Shaping an antibody interface against a DUF6911 family protein

The starting design is an antibody Fv with no settled position on its target, a DUF6911 family protein from Pseudomonadota. Structures and binding outcomes here all come from prediction, with nothing measured.

Target: MKFLLSWVIEDKGGHTYSFNWDFLKNLLINLKNSRGSITLSIIDRETGITSLQTQAENNNYLLTLEDETEDEIDIKSYFNELGEQGQIEILGDYWDKRQVTNDYSMILDMFSQYYLTGDINRDYIK

Starting design: VH: EVQLQQSGAELVKPGASVKLSCKASGYFFTSFHMHWVKQRPGRGLEWIGRIITLFGIAKYNEKFKSKATLTVDKPSSTAYMQLSSLTSEDSAVYYCARVGPSPYSYYSYWGQGTTLTVSS VL: QAVVTQESALTTSPGETVTLTCRSSTGAINDGDKANWVQEKPDHLFTGLIGGFGIRLPGVPARFSGSLIGNKAALTITGAQTEDEAIYFCALTTLKYTVFGGGTKLTVL

Antibody residues are marked HC (heavy chain) or LC (light chain), and unmarked residues belong to the target. Numbering runs sequentially along each chain, not by an antibody scheme. Each step mutates the reference, the best design so far, and is compared with it.

Step 1 combines HC His33Tyr/Ser108Arg with LC Pro58Tyr, and ranks lower than the start. It adds aromatic bulk to CDR-H1 and CDR-L2 and a positive charge to CDR-H3. The antibody still has no reliable placement, so contacts cannot explain the drop.

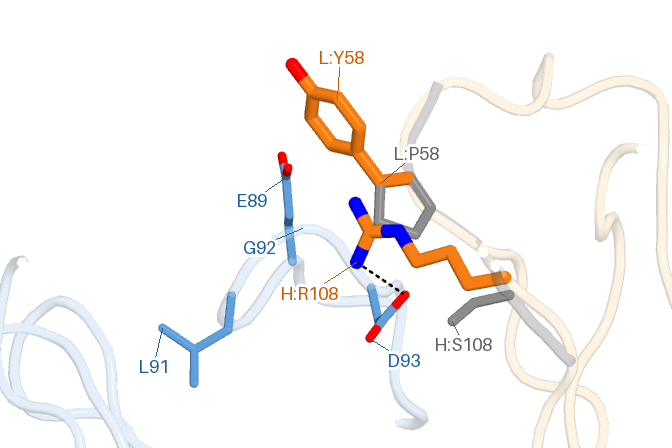
LC Pro58Tyr and HC Ser108Arg near Glu89, Leu91 and Asp93, with the old binder overlaid on the new pose (old side chains gray, new orange, target residues blue). Each close-up shows one of several predicted models, with close polar atoms joined by dashes; the text follows the consensus of the predictions, so the two can differ.

In step 2, HC Phe28Ile/Ser105Ala, predicted binding is reduced. A CDR-H1 ring becomes a branched aliphatic side chain and CDR-H3 loses a hydroxyl, while the docking stays uncertain.

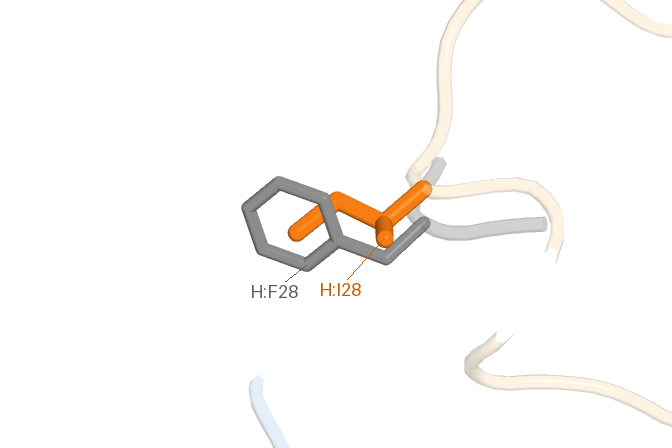
HC Phe28Ile, with the old binder overlaid on the new pose and no target residue near enough to draw.

Step 3, HC Gly100Asp with LC Thr93Arg, is predicted to be harmful. Each CDR3 gains a charge, but there is no dependable pose in which to look for partners.

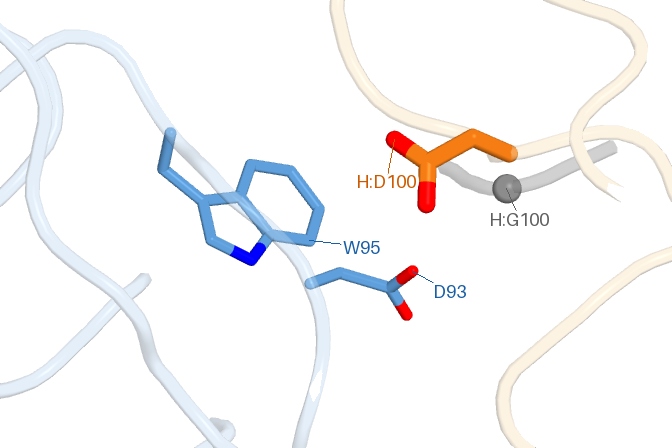
HC Gly100Asp, shown with Asp93 and Trp95.

Step 4 pairs HC Tyr27Phe with LC Leu57Met/Leu95Tyr, and the modelled interaction gets weaker. CDR-H1 sheds a hydroxyl, CDR-L2 gains a more flexible side chain and CDR-L3 gains a ring, without settling the antibody.

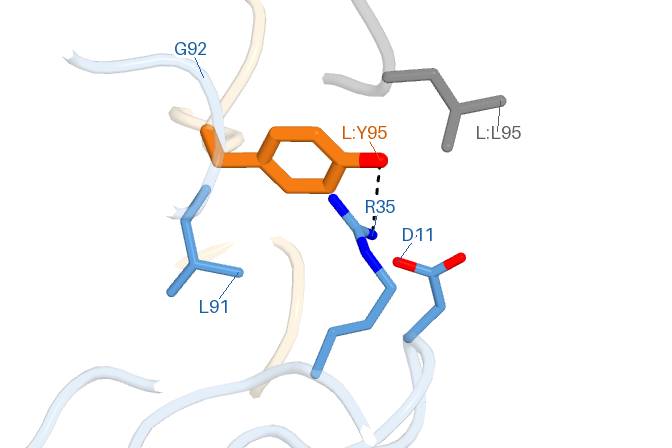
LC Leu95Tyr near Asp11, Arg35 and Leu91, with the old binder overlaid on the new pose.

HC Phe55Thr/Ser102Leu, in step 5, is predicted to diminish binding. Hydrophobic bulk leaves CDR-H2 and appears in CDR-H3, and the placement remains unresolved.

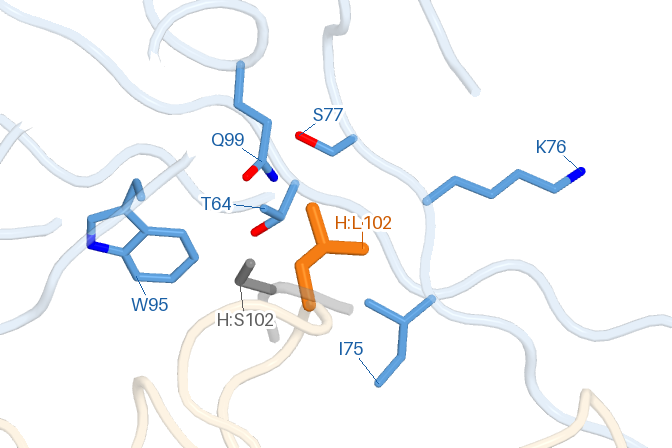
HC Ser102Leu among Thr64, Ile75, Ser77, Trp95 and Gln99.

Step 6 tries HC Phe28Val/Ser102Arg and ranks lower. It shrinks a CDR-H1 side chain and puts a long, charged one in CDR-H3, yielding no trustworthy contacts.

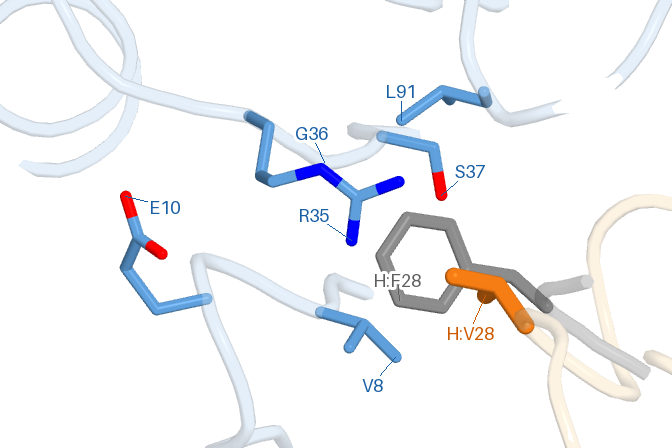
HC Phe28Val, shown with Val8, Gly36, Ser37 and Leu91.

With HC Phe32Tyr and LC Leu95Phe in step 7, predicted binding falls. Neither the added CDR-H1 hydroxyl nor the CDR-L3 ring can be tied to a contact, as the pose is still in doubt. The start remains the reference.

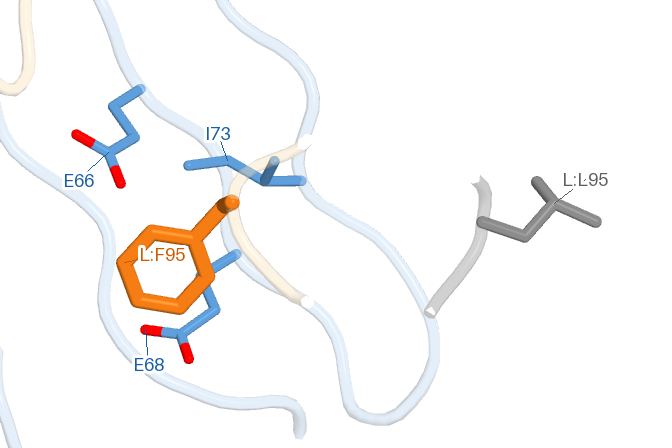
LC Leu95Phe near Glu66, Glu68 and Ile73, with the old binder overlaid on the new pose.

Step 8 makes HC Phe28Ile/Gly56Asp/Ser108Lys, and the modelled interaction gets much stronger. The antibody now docks convincingly. In CDR-H1, HC Ile28 rests against Val8, Gly36 and Ser37, a patch of small strand residues that plausibly suits a compact hydrophobe. In CDR-H3, HC Lys108 forms a salt bridge with Asp93, while HC Asp56 in CDR-H2 finds no consistent partner. No single mutation can take the credit: the same isoleucine was present in step 2, and a positive charge at HC 108 in step 1, so context appears to matter. All three are carried into the new reference.

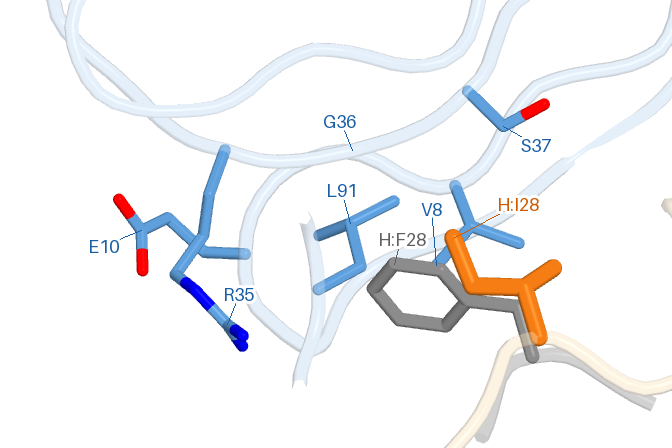
HC Phe28Ile beside Val8, Gly36 and Ser37.

In step 9, HC Ser102Gly with LC Leu95Gly, predicted binding is improved. HC Ser102 in CDR-H3 had hydrogen-bonded to Gln99, whereas the glycine only grazes Thr64, Ile75 and Ser77. LC Leu95 in CDR-L3 had leaned on Glu72 and shared a backbone hydrogen bond with Ile73, and its replacement just brushes Asp71, Glu72 and Ile73. HC Pro101 also loses a backbone hydrogen bond to Thr64, and HC Ser105 leaves Trp95, while HC Tyr104 gains a hydrogen bond to the backbone of Lys126. These mostly lost contacts do not explain the gain, though glycine may let the loops settle with less strain. Both glycines join the reference.

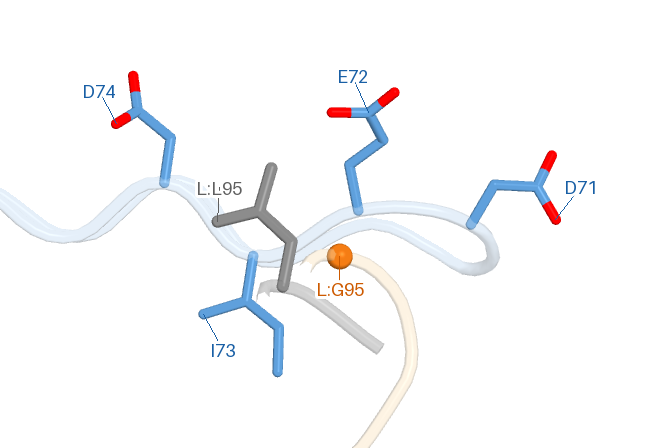
LC Leu95Gly alongside Asp71, Glu72, Ile73 and Asp74.

Step 10, HC Leu54Asn/Gly102Trp/Pro103Tyr, ranks far lower. The antibody adopts a different pose. HC Leu54 in CDR-H2 had covered Ser6 and Thr39, but the polar asparagine holds nothing steadily. HC Trp102 lies against Glu66, and HC Tyr103 trades the proline's packing on Ile75 and Lys76 for Val8 and Ser37, hydrogen-bonding to the latter. Two large rings may not fit where a glycine and proline shaped the loop, although the lost leucine could matter as much. The reference is unchanged.

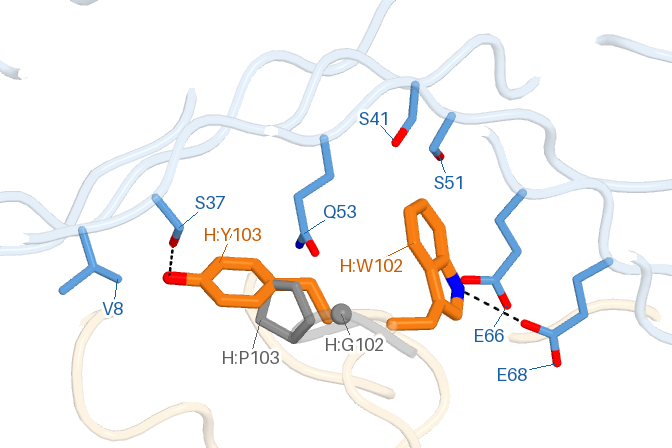
HC Pro103Tyr and Gly102Trp with Val8, Ser37 and Glu66, the old binder overlaid on the new pose.

Step 11 introduces HC Phe55Leu/Tyr104Phe, which is predicted to boost binding greatly. In CDR-H2, HC Phe55 had spread across Leu4, Ser41, Ile43 and Ile49, and the smaller leucine keeps only Ile49. In CDR-H3, HC Tyr104 had packed against Phe79 and Gln99 while hydrogen-bonding to the Lys126 backbone. Phenylalanine gives up that bond but nestles among Ser77, Phe79, Gln99 and Lys126, and LC Phe53 now reaches Lys126 too. The ring may seat better without a hydroxyl to accommodate, but the two mutations are not tested separately. Both are kept in the new reference.

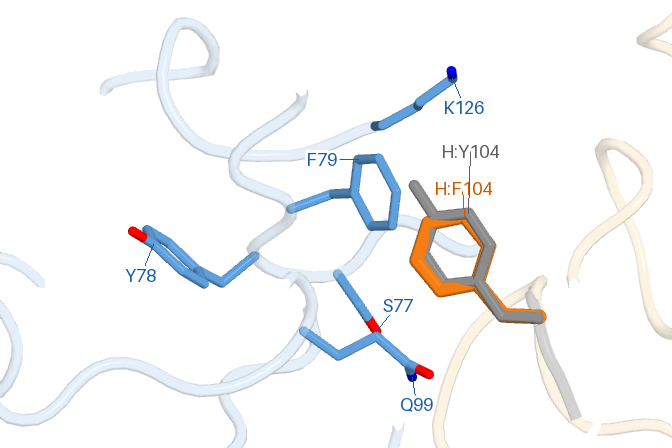
HC Tyr104Phe among Ser77, Phe79, Gln99 and Lys126.

For step 12, HC Arg50Ile/Ile52Arg/Gly100Phe, predicted binding is sharply reduced. Within CDR-H2, HC 50 exchanges its salt bridge to Glu68 for a faint touch on Ile73. HC 52, formerly just skimming Glu68, now pairs with Glu66 and Glu68, hydrogen-bonds to Thr50 and lies against Ile73. HC Phe100 presses on Trp95, which the glycine scarcely reached, and LC Lys34 gains a salt bridge to Asp74. However, HC Leu55 comes off Ile49 and HC Pro103 off Ile75. The new contacts may come at the cost of the overall fit, and the reference stands.

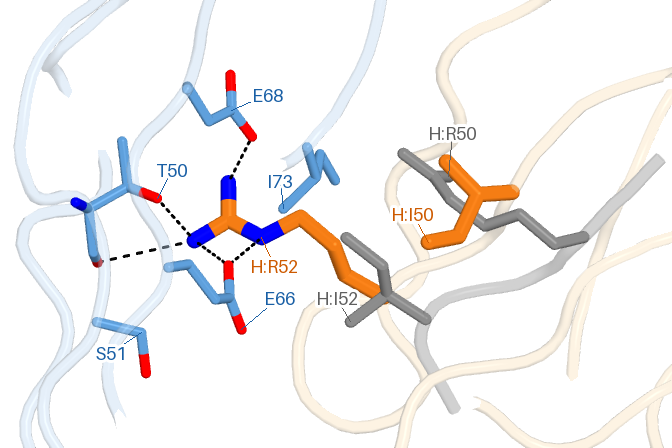
HC Ile52Arg and Arg50Ile, shown with Thr50, Glu66, Glu68 and Ile73.

Step 13, HC Ile57Glu/Pro103Thr, makes the modelled interaction much weaker. The docking becomes unreliable. HC Ile57 in CDR-H2 had lightly touched Ile49, and HC Pro103 had fitted against Ile75, Lys76 and Ser77. Glutamate may be unwelcome beside a hydrophobic residue on this acidic face, and threonine lacks the ring that restrains the CDR-H3 backbone. Either could be responsible, and neither is kept.

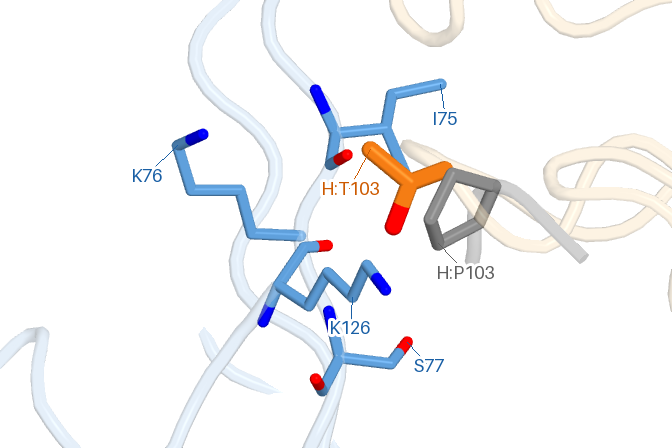
HC Pro103Thr near Ile75, Lys76 and Ser77, with the variant overlaid on the earlier design's pose.

HC Ser31Thr/Arg50Tyr, in step 14, is predicted to be very harmful. HC Ser31 in CDR-H1 had hydrogen-bonded to Ser37 and, through its backbone, to Gln53 and Gln55. Threonine merely rests on Gln53, perhaps because its extra methyl crowds that arrangement. HC Tyr50 loses the Glu68 salt bridge and hardly reaches Ile73. HC His33 gains packing on Glu66 and Ile75, and LC Lys34 pairs with Asp74, but HC Ile28 loses Gly36, HC Phe32 loses Gln55 and HC Leu55 loses Ile49. Both replacements of HC Arg50 thus accompany large predicted losses, suggesting that its charge matters there, though neither is made alone. The reference stays.

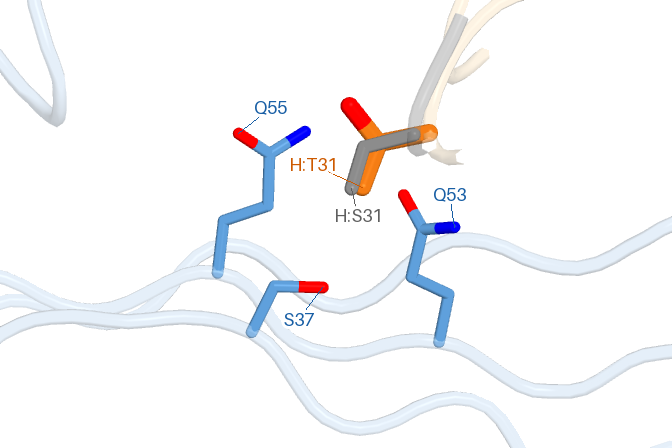
HC Ser31Thr beside Ser37, Gln53 and Gln55.

Step 15 tests HC Phe32Tyr/Leu54Ile/Arg98Thr and ranks far lower. No dependable pose survives. HC Phe32 had packed on Gln55 and Trp95, HC Leu54 on Ser6 and Thr39, and HC Arg98 in CDR-H3 had formed a salt bridge with Asp93. Threonine cannot supply that charge, and the added hydroxyl or altered branching may also disturb close packing. Their effects cannot be separated, and all are dropped.

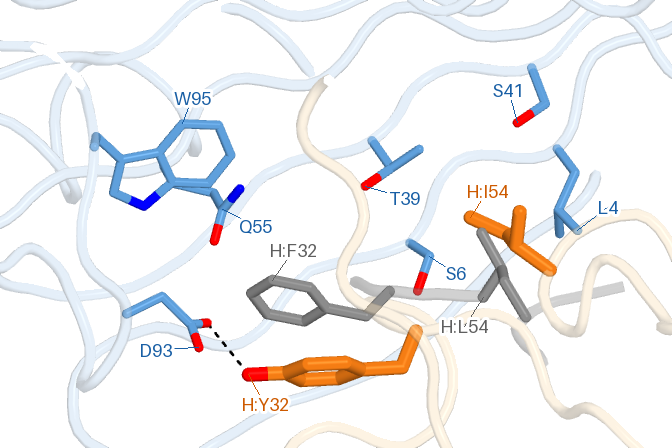
HC Leu54Ile and Phe32Tyr, shown with Ser6, Thr39, Gln55 and Trp95.

The best design is the reference from step 11, carrying HC Phe28Ile/Phe55Leu/Gly56Asp/Ser102Gly/Tyr104Phe/Ser108Lys and LC Leu95Gly. It ranks far above the start and has a confidently predicted interface.

Final design: VH: EVQLQQSGAELVKPGASVKLSCKASGYIFTSFHMHWVKQRPGRGLEWIGRIITLLDIAKYNEKFKSKATLTVDKPSSTAYMQLSSLTSEDSAVYYCARVGPGPFSYYKYWGQGTTLTVSS VL: QAVVTQESALTTSPGETVTLTCRSSTGAINDGDKANWVQEKPDHLFTGLIGGFGIRLPGVPARFSGSLIGNKAALTITGAQTEDEAIYFCALTTGKYTVFGGGTKLTVL

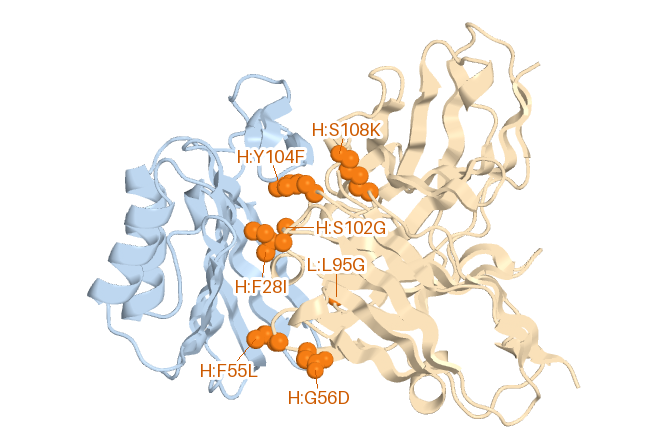
The whole final complex, with the target pale blue, the binder pale orange and side chains that differ from the start as orange spheres.

The predictions favor a binder that meets this target's exposed strands mainly through the heavy chain, with well-placed positive charges. HC Arg98 and HC Lys108 pair with Asp93, assisted by a hydrogen bond from HC Tyr109, and HC Arg50 pairs with Glu68. Polar anchors come from the small HC Ser31 at Ser37, Gln53 and Gln55, HC His33 at Glu66, and HC Lys59 at the Glu70 backbone.

Around these, the favored side chains are nonpolar. Aliphatic HC Ile28, HC Leu54 and HC Leu55 cover Val8, Ser6 with Thr39, and Ile49 respectively. HC Phe32 and HC Pro101 lie against Trp95, and a compact proline-glycine-proline stretch at HC 101 to 103 follows Thr64 and Ile75 to Ser77, leading into the HC Phe104 ring beside Phe79. The light chain adds packing through LC Phe53 on Lys126, LC Ile55 on Phe79 and LC Pro58 on Gln87, Tyr94 and Trp95, with glycine favored at LC 95.

Since every mutation is tested in company, the cautions are tentative. The predictions argue against removing the arginines at HC 50 and 98, enlarging HC 31, 32, 100 or 102, replacing HC Leu54 or HC Pro103, and placing an acid at HC 57. They favor preserving the fit of the loops over simply adding contacts.